# Tuning a nanobody against a viral helix-turn-helix protein

The target is a putative DNA-binding protein with a helix-turn-helix domain, from a viral metagenome, and the sequence may cover just one domain.

Target sequence: MKVGRKIRSLRESAGIPVQQAAARSGISRQYWYMIEGDKRNPSIRTLDRMASALGLSVVDLIAEKVAR

Starting nanobody: QVQLQESGGGLVQAGGSLRLSCAASGSNFRIIYMGWYRQAPGKEREFVAGINLFGDTKYADSVKGRFTISRDNAKNTVYLQMNSLKPEDTAVYYCAVKTIIYGSGGGPTISLSKYWGQGTQVTVSS

The two are predicted to dock like this:
């Protein structure tokens, strides 16, 4: 499962620039961009920080539609 | 589904004020961004103001200092206080929301959706 695209979609839809999201989560802008681009696999702790930075829960970031 | 109901438009003299409201209703949704857009006759729809989950606001340059966006999370309602209105503010004003839609079934289903109101006319006479 590739969570980076979902994180980016949620952040952009929430109107939150990467600089603000990164500052709130305590990770660098570069690391945030890498995660959004699926170039890094974040830990659950990092995902929790990113979710909180967007005002969301980890479930919102990792939940997926039932698909075939 | 999310339904939006706008109110507060009307006719006002230049220099006057109006307050627009947009209430969202429905089931299994969470609003993550709310905004106001406007469209004057013969022009493209343009961004006016927006507010995110944290209460951070953004405004088009043409309305900064005159318009104030706010939200009431308990009522799922966004407001636009419009002061010092000018004839060039005349337009149909649309509320828009970006939402997470939660489903039921074998596991959480999340979709990101954008909904538009029907629009409310604001007319500013000189």
């Amino acid at each position: 499962m590739k969570v980076g695209r979902k994180i980016r979609s949620l952040r952009e839809s929430a109107g939150i620039p990467v600089q603000q999201a990164a500052a709130r989560s305590g990770i660098s802008r570069q690391y945030w961009y890498m995660i959004e681009g699926d170039k890094r696999n974040p830990s659950i702790r990092t995902l929790d920080r990113m979710a909180s930075a967007l005002g969301l829960s980890v479930v919102d970031l990792i939940a997926e539609k039932v698909a075939r | 589904q999310v339904q939006l109901q706008e109110s507060g438009g009307g006719l006002v003299q230049a220099g006057g004020s109006l307050r627009l409201s947009c209430a969202a209703s429905g089931s299994n949704f969470r609003i993550i961004y709310m905004g106001w857009y406007r469209q004057a006759p013969g022009k493209e729809r343009e961004f006016v103001a927006g507010i995110n989950l944290f209460g951070d606001t953004k405004y088009a340059d043409s309305v900064k200092g005159r318009f104030t966006i706010s939200r009431d999370n308990a009522k799922n309602t966004v407001y636009l206080q419009m002061n010092s209105l000018k004839p060039e503010d005349t337009a149909v004003y649309y509320c828009a929301v970006k939402t997470i839609i939660y489903g039921s079934g074998g596991g959480p289903t999340i979709s990101l959706s954008k909904y538009w109101g029907q629009g409310t006319q604001v007319t500013v006479s000189s």

Every structure and binding outcome here comes from prediction, and none from measurement. Numbering runs sequentially along each chain rather than following an antibody scheme.

The starting nanobody uses all three CDRs. In CDR1, I32 and Y33 cover target S13, A14 and G15, where a helix ends, while R30 hydrogen-bonds to the backbone of target G55. In CDR2, L53 rests against that same glycine, and F54 nestles among target I16, R24, A53, L54 and G55. Binder D56 makes a hydrogen bond to target Q20 and a salt bridge with target R24.

In CDR3, K98 and L112 meet target S13, I100 lies against target L10 and L56, and Y102 hydrogen-bonds to target D60. Binder T109 touches target K65, and binder I110 leans on target D60 and A63. This design is the first baseline, the best so far, on which substitutions are made and against which they are judged.

## Trial 1: Y102→I

Y102→I, in CDR3, is predicted to destabilize the complex. The tyrosine hydrogen-bonds to target D60, which an isoleucine side chain cannot do. The variant has no reliable docked arrangement, so blaming that bond is an inference. The baseline stands.

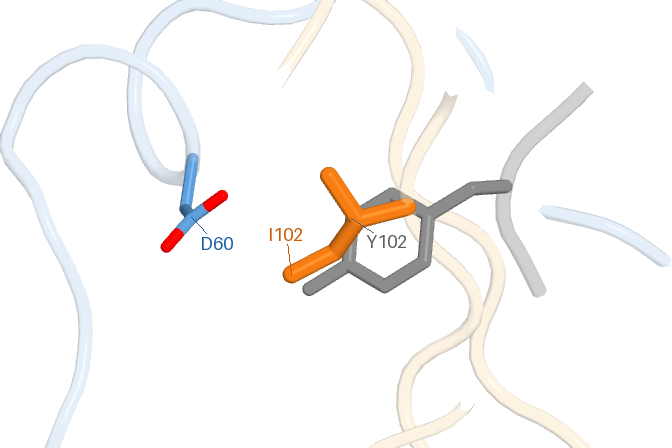
Y102→I beside target D60, with the old side chain in gray, the new one in orange and target residues in blue. The close-ups each come from a single predicted structure, whose polar contacts are dashed; the text follows the consensus of the predictions, so the two can differ.

## Trial 2: P108→V

With P108→V in CDR3, computed binding is essentially unchanged. The proline only grazes target V59, A63 and E64, while valine sits more firmly against V59 and A63. That extra nonpolar contact brings no evident benefit, and proline stays.

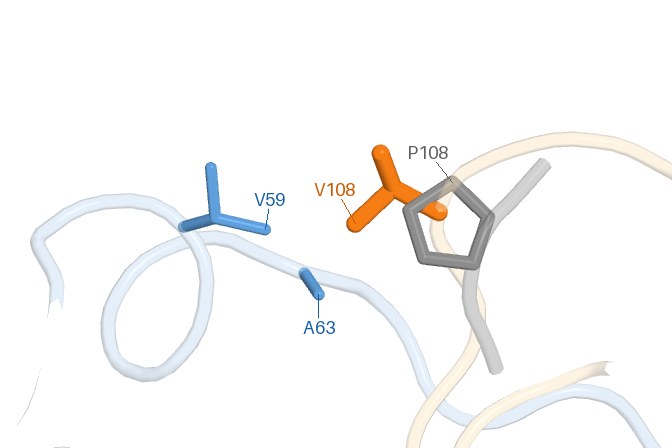
P108→V with target V59 and A63.

## Trial 3: R30→K + L53→M + K98→R + Y102→K

R30→K + L53→M + K98→R + Y102→K ranks lower and is dropped. The model cannot place this variant with confidence. In the baseline, binder R30 and L53 engage target G55, K98 meets target S13, and Y102 bonds to target D60. Lysine at 102 could in principle pair with that aspartate, but complementary charge does not save this combination.

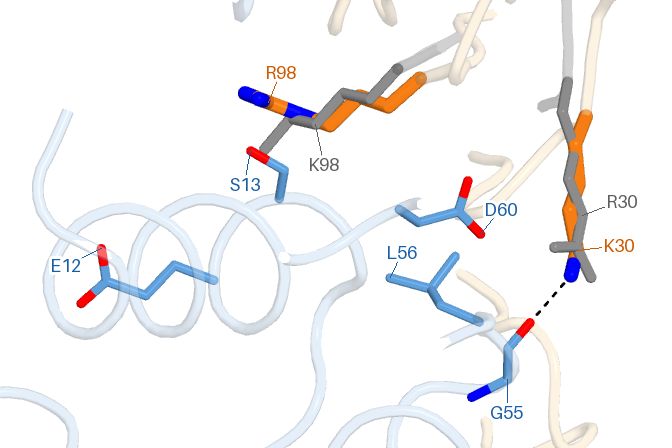
R30→K and K98→R near target E12, S13, G55, L56 and D60.

## Trial 4: R30→H + Y33→F

The CDR1 pair R30→H + Y33→F is expected to reduce affinity and is not kept. Histidine may be too short to reach the backbone of target G55 as arginine does, while phenylalanine retains the ring that covers target A14 and G15 but lacks the hydroxyl. With the docking uncertain, either could be responsible.

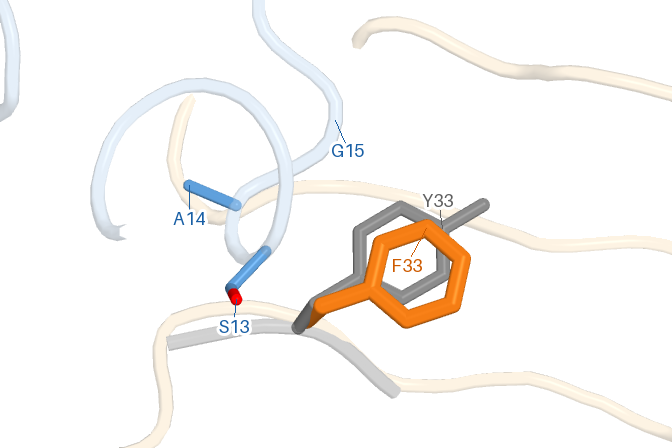
Y33→F alongside target S13, A14 and G15.

## Trial 5: R30→M + I32→V + G107→N + T109→D

Computed binding goes down with R30→M + I32→V + G107→N + T109→D, and the baseline holds. Methionine cannot reproduce the arginine's hydrogen bond to target G55, and valine offers less surface to target S13 and A14. Binder G107 has no regular partner, while T109 touches target K65. No dependable complex emerges to show whether aspartate could exploit that lysine.

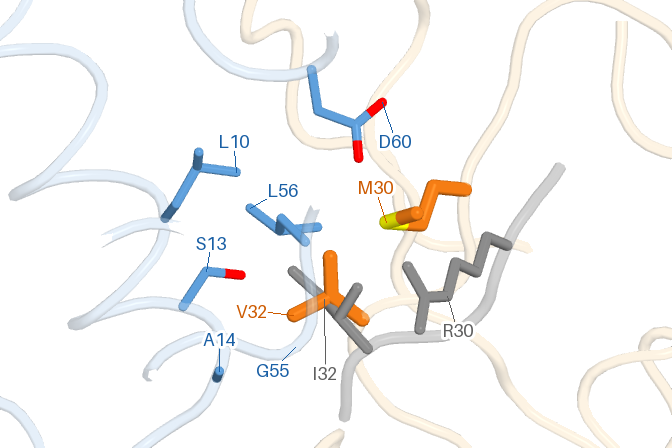
I32→V and R30→M with target L10, S13, A14, G55, L56 and D60.

## Trial 6: R30→Y + L53→Q

R30→Y + L53→Q is predicted to diminish binding and is set aside. Both binder residues originally meet the loop at target G55, arginine by a hydrogen bond and leucine by nonpolar contact. The variant's placement is unresolved. A rigid ring may be a poor stand-in for the long, flexible arginine, though the glutamine could also contribute.

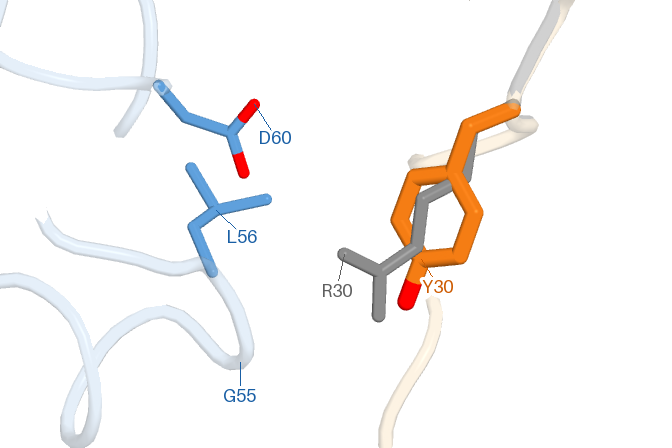
R30→Y near target G55, L56 and D60, with the variant superimposed on the baseline pose.

## Trial 7: I32→G + Y33→Q + G107→S + T109→S

The set I32→G + Y33→Q + G107→S + T109→S ranks below the baseline and is discarded without yielding a trustworthy pose. The CDR1 changes remove much of the hydrophobic cover over target S13 to G15, a plausible cause. The serines, one replacing the threonine by target K65, look milder but are not tested separately here.

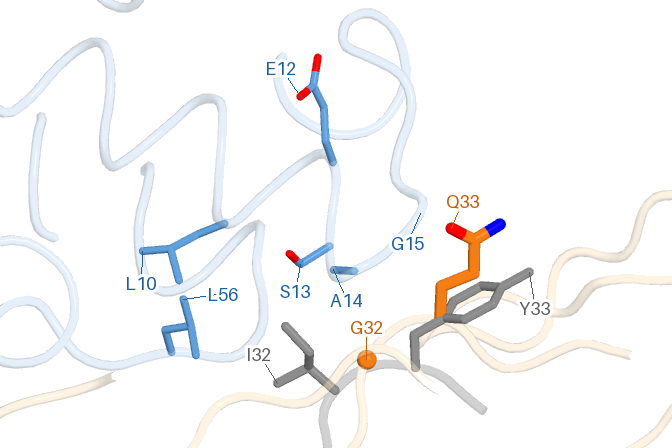
Y33→Q and I32→G among target L10, E12, S13, A14, G15 and L56.

## Trial 8: I32→H + F54→L + K98→A + T109→W

I32→H + F54→L + K98→A + T109→W is predicted to destabilize the complex, so nothing carries forward. Binder F54 loses the ring that fits among target I16, R24, A53, L54 and G55. Histidine and alanine alter the surface facing target S13, and tryptophan adds bulk where threonine meets target K65. The docking is too uncertain to separate these effects.

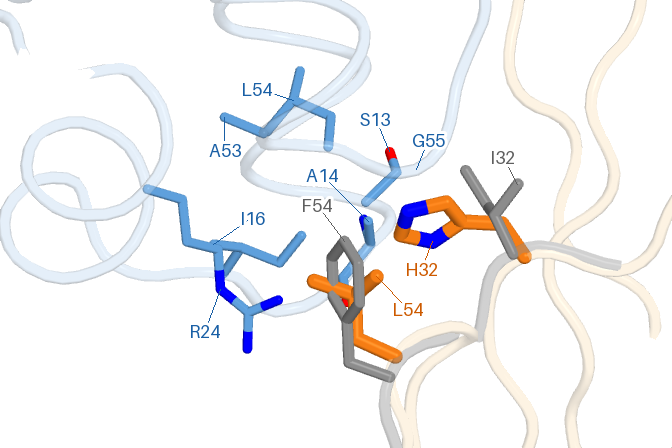
F54→L and I32→H, overlaid on the baseline pose, with target S13, A14, I16, R24, A53, L54 and G55.

## Trial 9: Y102→W + L112→R

For Y102→W + L112→R, both in CDR3, computed binding falls and the baseline remains. Tryptophan can donate a hydrogen bond, but from a different place than the tyrosine hydroxyl that reaches target D60. Arginine puts a charge where leucine lies against target S13. Either could hurt, and no convincing pose is available to decide.

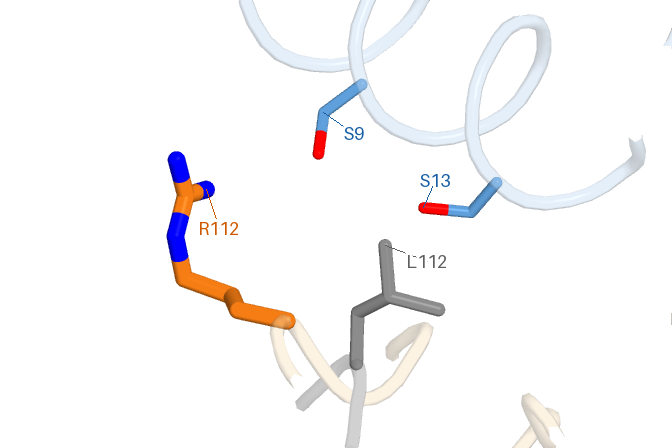
L112→R by target S9 and S13, with the variant placed on the baseline pose.

## Trial 10: I32→M + I100→W

I32→M + I100→W is expected to reduce affinity and is not adopted. The isoleucines occupy neighboring patches, I32 on target S13 and A14, and I100 on target L10 and L56. Both replacements are hydrophobic, so shape is the likelier problem, perhaps crowding by tryptophan, though the variant cannot be positioned reliably.

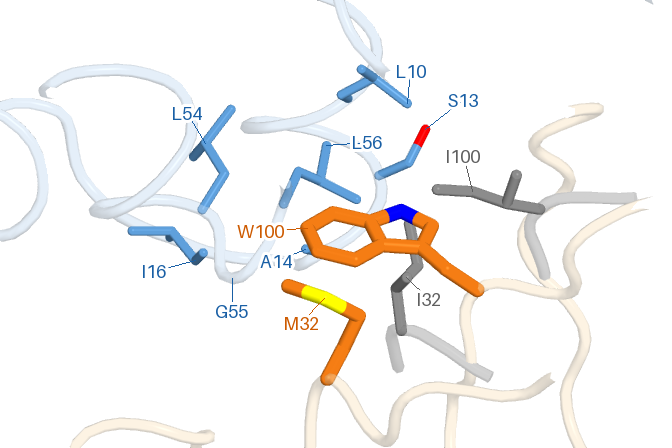
I100→W and I32→M with target L10, S13, A14, I16, L54, G55 and L56.

## Trial 11: I100→L + I110→N

I100→L + I110→N, in CDR3, is predicted to boost binding greatly and becomes the baseline. Leucine keeps the contact with target L10 and trades target L56 for D60. Where I110 simply leaned on target D60 and A63, asparagine hydrogen-bonds to target K6 and the backbone of D60, and its main chain pairs with that of target E64 and V66.

Nearby, binder P108 gains a main-chain hydrogen bond to target E64, and T109 settles against that glutamate. Binder R30 also forms a salt bridge with target D60. CDR3 now appears to fasten the target's C-terminal loop, whose exposed backbone suits polar partners. Asparagine is the tempting explanation, but the two substitutions arrive together.

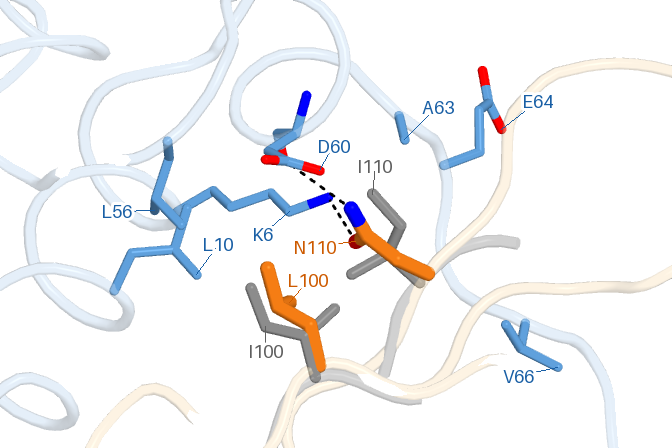
I110→N and I100→L with target K6, L10, L56, D60, A63, E64 and V66.

## Trial 12: I32→L

Computed binding goes up with I32→L in CDR1, and it is carried forward. Leucine covers the same target S13 and A14, so its different branching may simply fit the helix better. Binder R30 gains contact with target L56 but loses its salt bridge, while binder L53 loosens from target G55 and P108 loses its main-chain bond. These shifts do not clearly explain the gain.

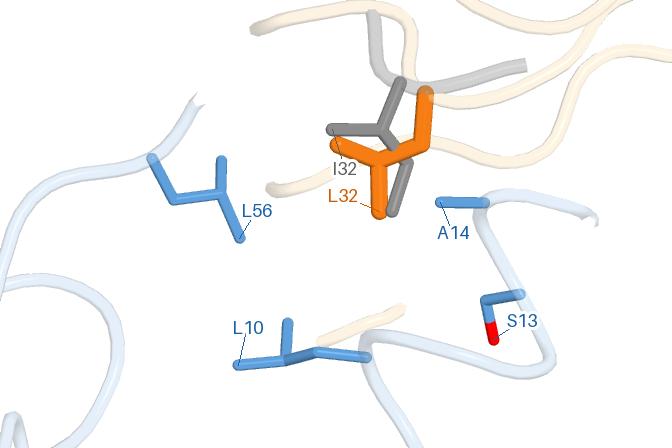
I32→L against target L10, S13, A14 and L56.

## Trial 13: I31→V + L53→R + K98→N + I101→Y

I31→V + L53→R + K98→N + I101→Y ranks higher and takes over as the baseline. Binder position 31 makes no lasting contact either way. Arginine rests on target G55, which leucine only brushed. Asparagine keeps the contact with target S13 and adds a hydrogen bond to its backbone, a natural fit near a helix end, where carbonyls often lack partners. Tyrosine lies against target V66, which isoleucine scarcely reached.

Binder P108 regains its bond to target E64 but leaves V59, and binder F54 slips off target G55. No single substitution can be credited.

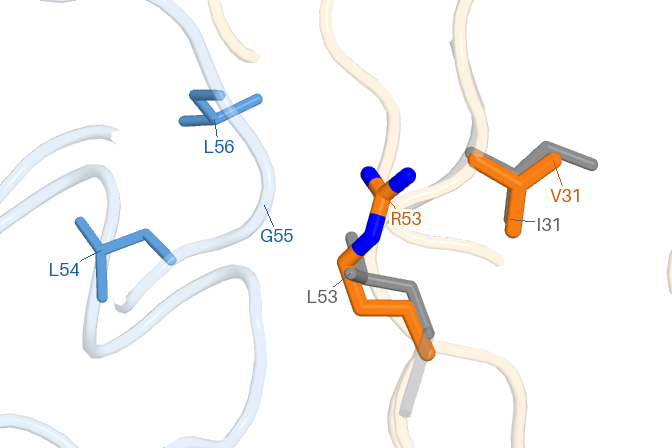
L53→R and I31→V near target L54, G55 and L56.

## Trial 14: N52→Q + L100→K

N52→Q + L100→K is expected to reduce affinity sharply and is rejected. In CDR2, N52 hydrogen-bonds to the backbone of target G15, a geometry the longer glutamine may miss. Lysine at 100 brings a charge against hydrophobic target L10, even though D60 is close. The model no longer docks the nanobody convincingly, and both explanations remain open.

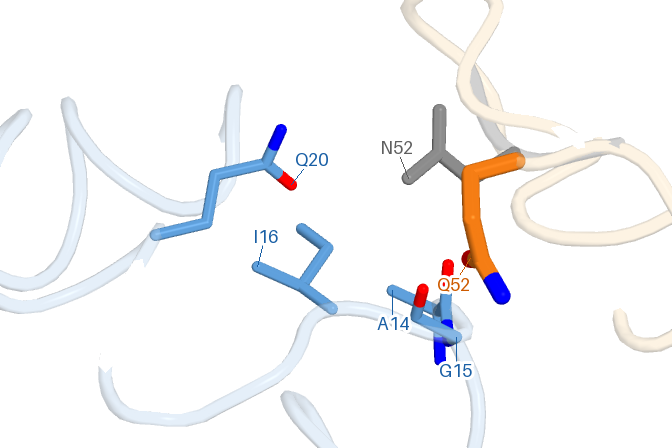
N52→Q near target A14, G15, I16 and Q20, with the variant superimposed on the baseline pose.

## Trial 15: N110→T

The single change N110→T is predicted to destabilize the complex severely, so asparagine stays. Threonine only skims target K6, D60, A63, E64 and K65. The hydrogen bonds at this position vanish, including the main-chain pairing, and binder Y101 loses target V66. Polarity alone is evidently insufficient. The amide's reach probably matters, and branching close to the backbone, shared by threonine and the original isoleucine, may fit poorly.

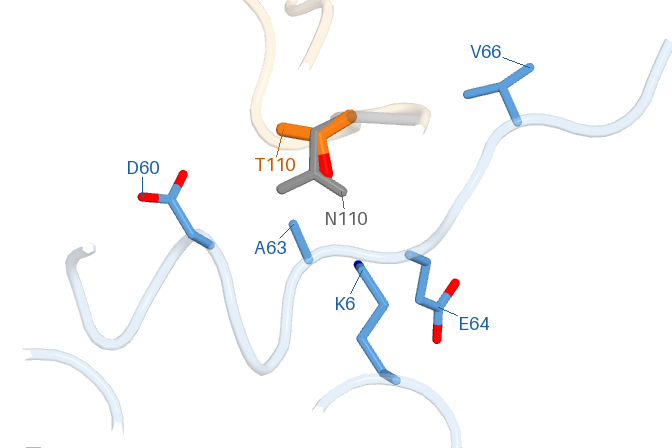
N110→T with target K6, D60, A63, E64 and V66.

## Trial 16: T109→S

T109→S, in CDR3, ranks level with the baseline, which is retained. Serine still touches target V66 but gives up target E64, and binder P108 loses its main-chain bond to that glutamate. Neither that bond nor the threonine methyl seems essential.

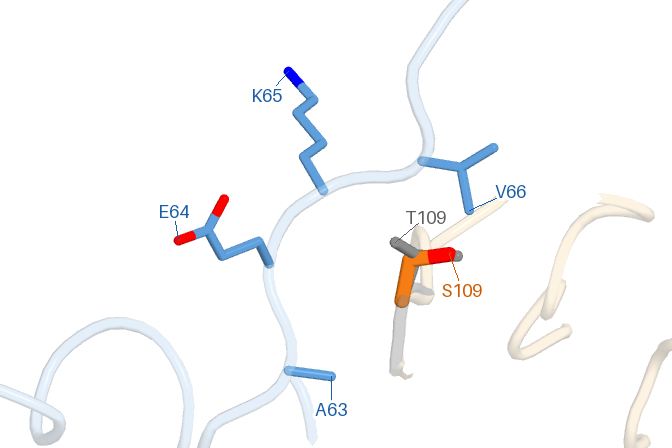
T109→S beside target A63, E64, K65 and V66.

## Trial 17: K58→N

K58→N in CDR2 leaves computed binding about where it was, and lysine is kept. Neither side chain consistently reaches the target, which probably explains why removing the charge matters so little.

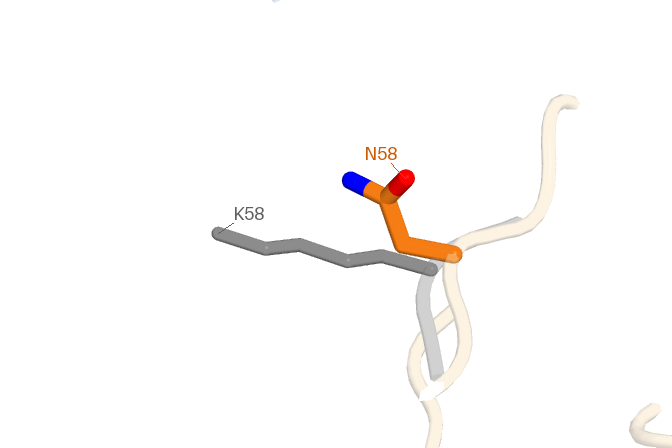
K58→N, with no target residue close enough to be drawn.

## Trial 18: R53→L

Restoring the original CDR2 residue with R53→L has no appreciable effect on predicted affinity, and the baseline keeps arginine. Leucine only brushes target L54 and G55, but binder F54 regains contact with G55, perhaps compensating. This suggests that the gain in trial 13 comes mainly from the other substitutions.

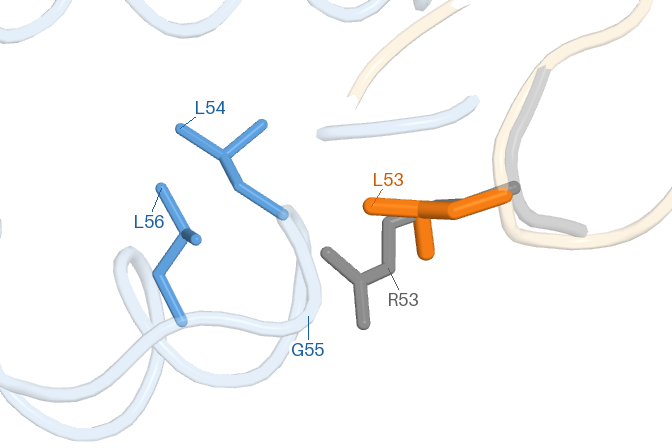
R53→L near target L54, G55 and L56.

## The final design

The best design comes from trial 13 and ranks far above the start, with a confidently predicted interface. It carries I31→V + I32→L + L53→R + K98→N + I100→L + I101→Y + I110→N.

Final nanobody: QVQLQESGGGLVQAGGSLRLSCAASGSNFRVLYMGWYRQAPGKEREFVAGINRFGDTKYADSVKGRFTISRDNAKNTVYLQMNSLKPEDTAVYYCAVNTLYYGSGGGPTNSLSKYWGQGTQVTVSS

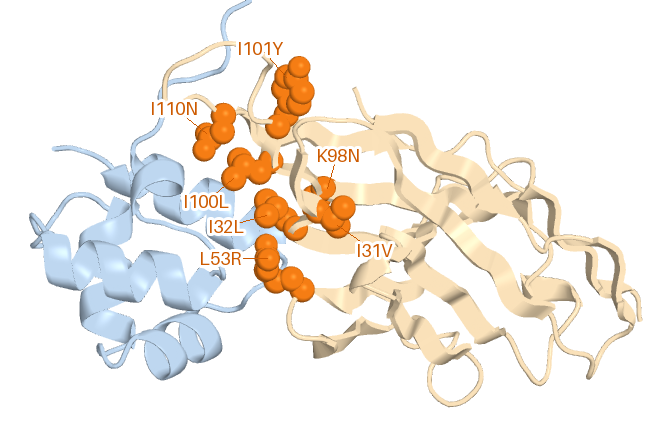
The whole final complex, with the target in pale blue, the binder in pale orange and side chains that differ from the start as orange spheres.

## What this target wants

The predictions favor a CDR3 that pairs with the backbone of the target's C-terminal loop. Asparagine at binder 110 is the clearest requirement, linking target K6, D60, E64 and V66. Beside it, binder Y101 offers a ring to target V66, and Y102 supplies a hydrogen-bond donor for target D60.

Along the target helix bearing L10, S13 and A14, the models favor medium-sized aliphatic side chains, namely leucines at binder 32, 100 and 112, although only the first is supported by a single substitution. Binder Y33 covers the helix end, while asparagines at binder 98 and 52 bond to the backbone of target S13 and G15.

The rest of the modelled interface uses an aromatic at binder 54 against target I16, R24, A53 and L54, and binder D56 bonded to target Q20. Binder R30 reaches the backbone of target G55 and, in the final model, salt-bridges to target D60. Every variant replacing this arginine ranks lower, though always with other changes present.

The predictions argue against threonine at binder 110 and isoleucine at 102 and, less certainly, against charge or bulk at 100 and stripping the hydrophobic cover from CDR1. Binder positions 53, 58, 108 and 109 each tolerate a substitution and appear to leave the most freedom.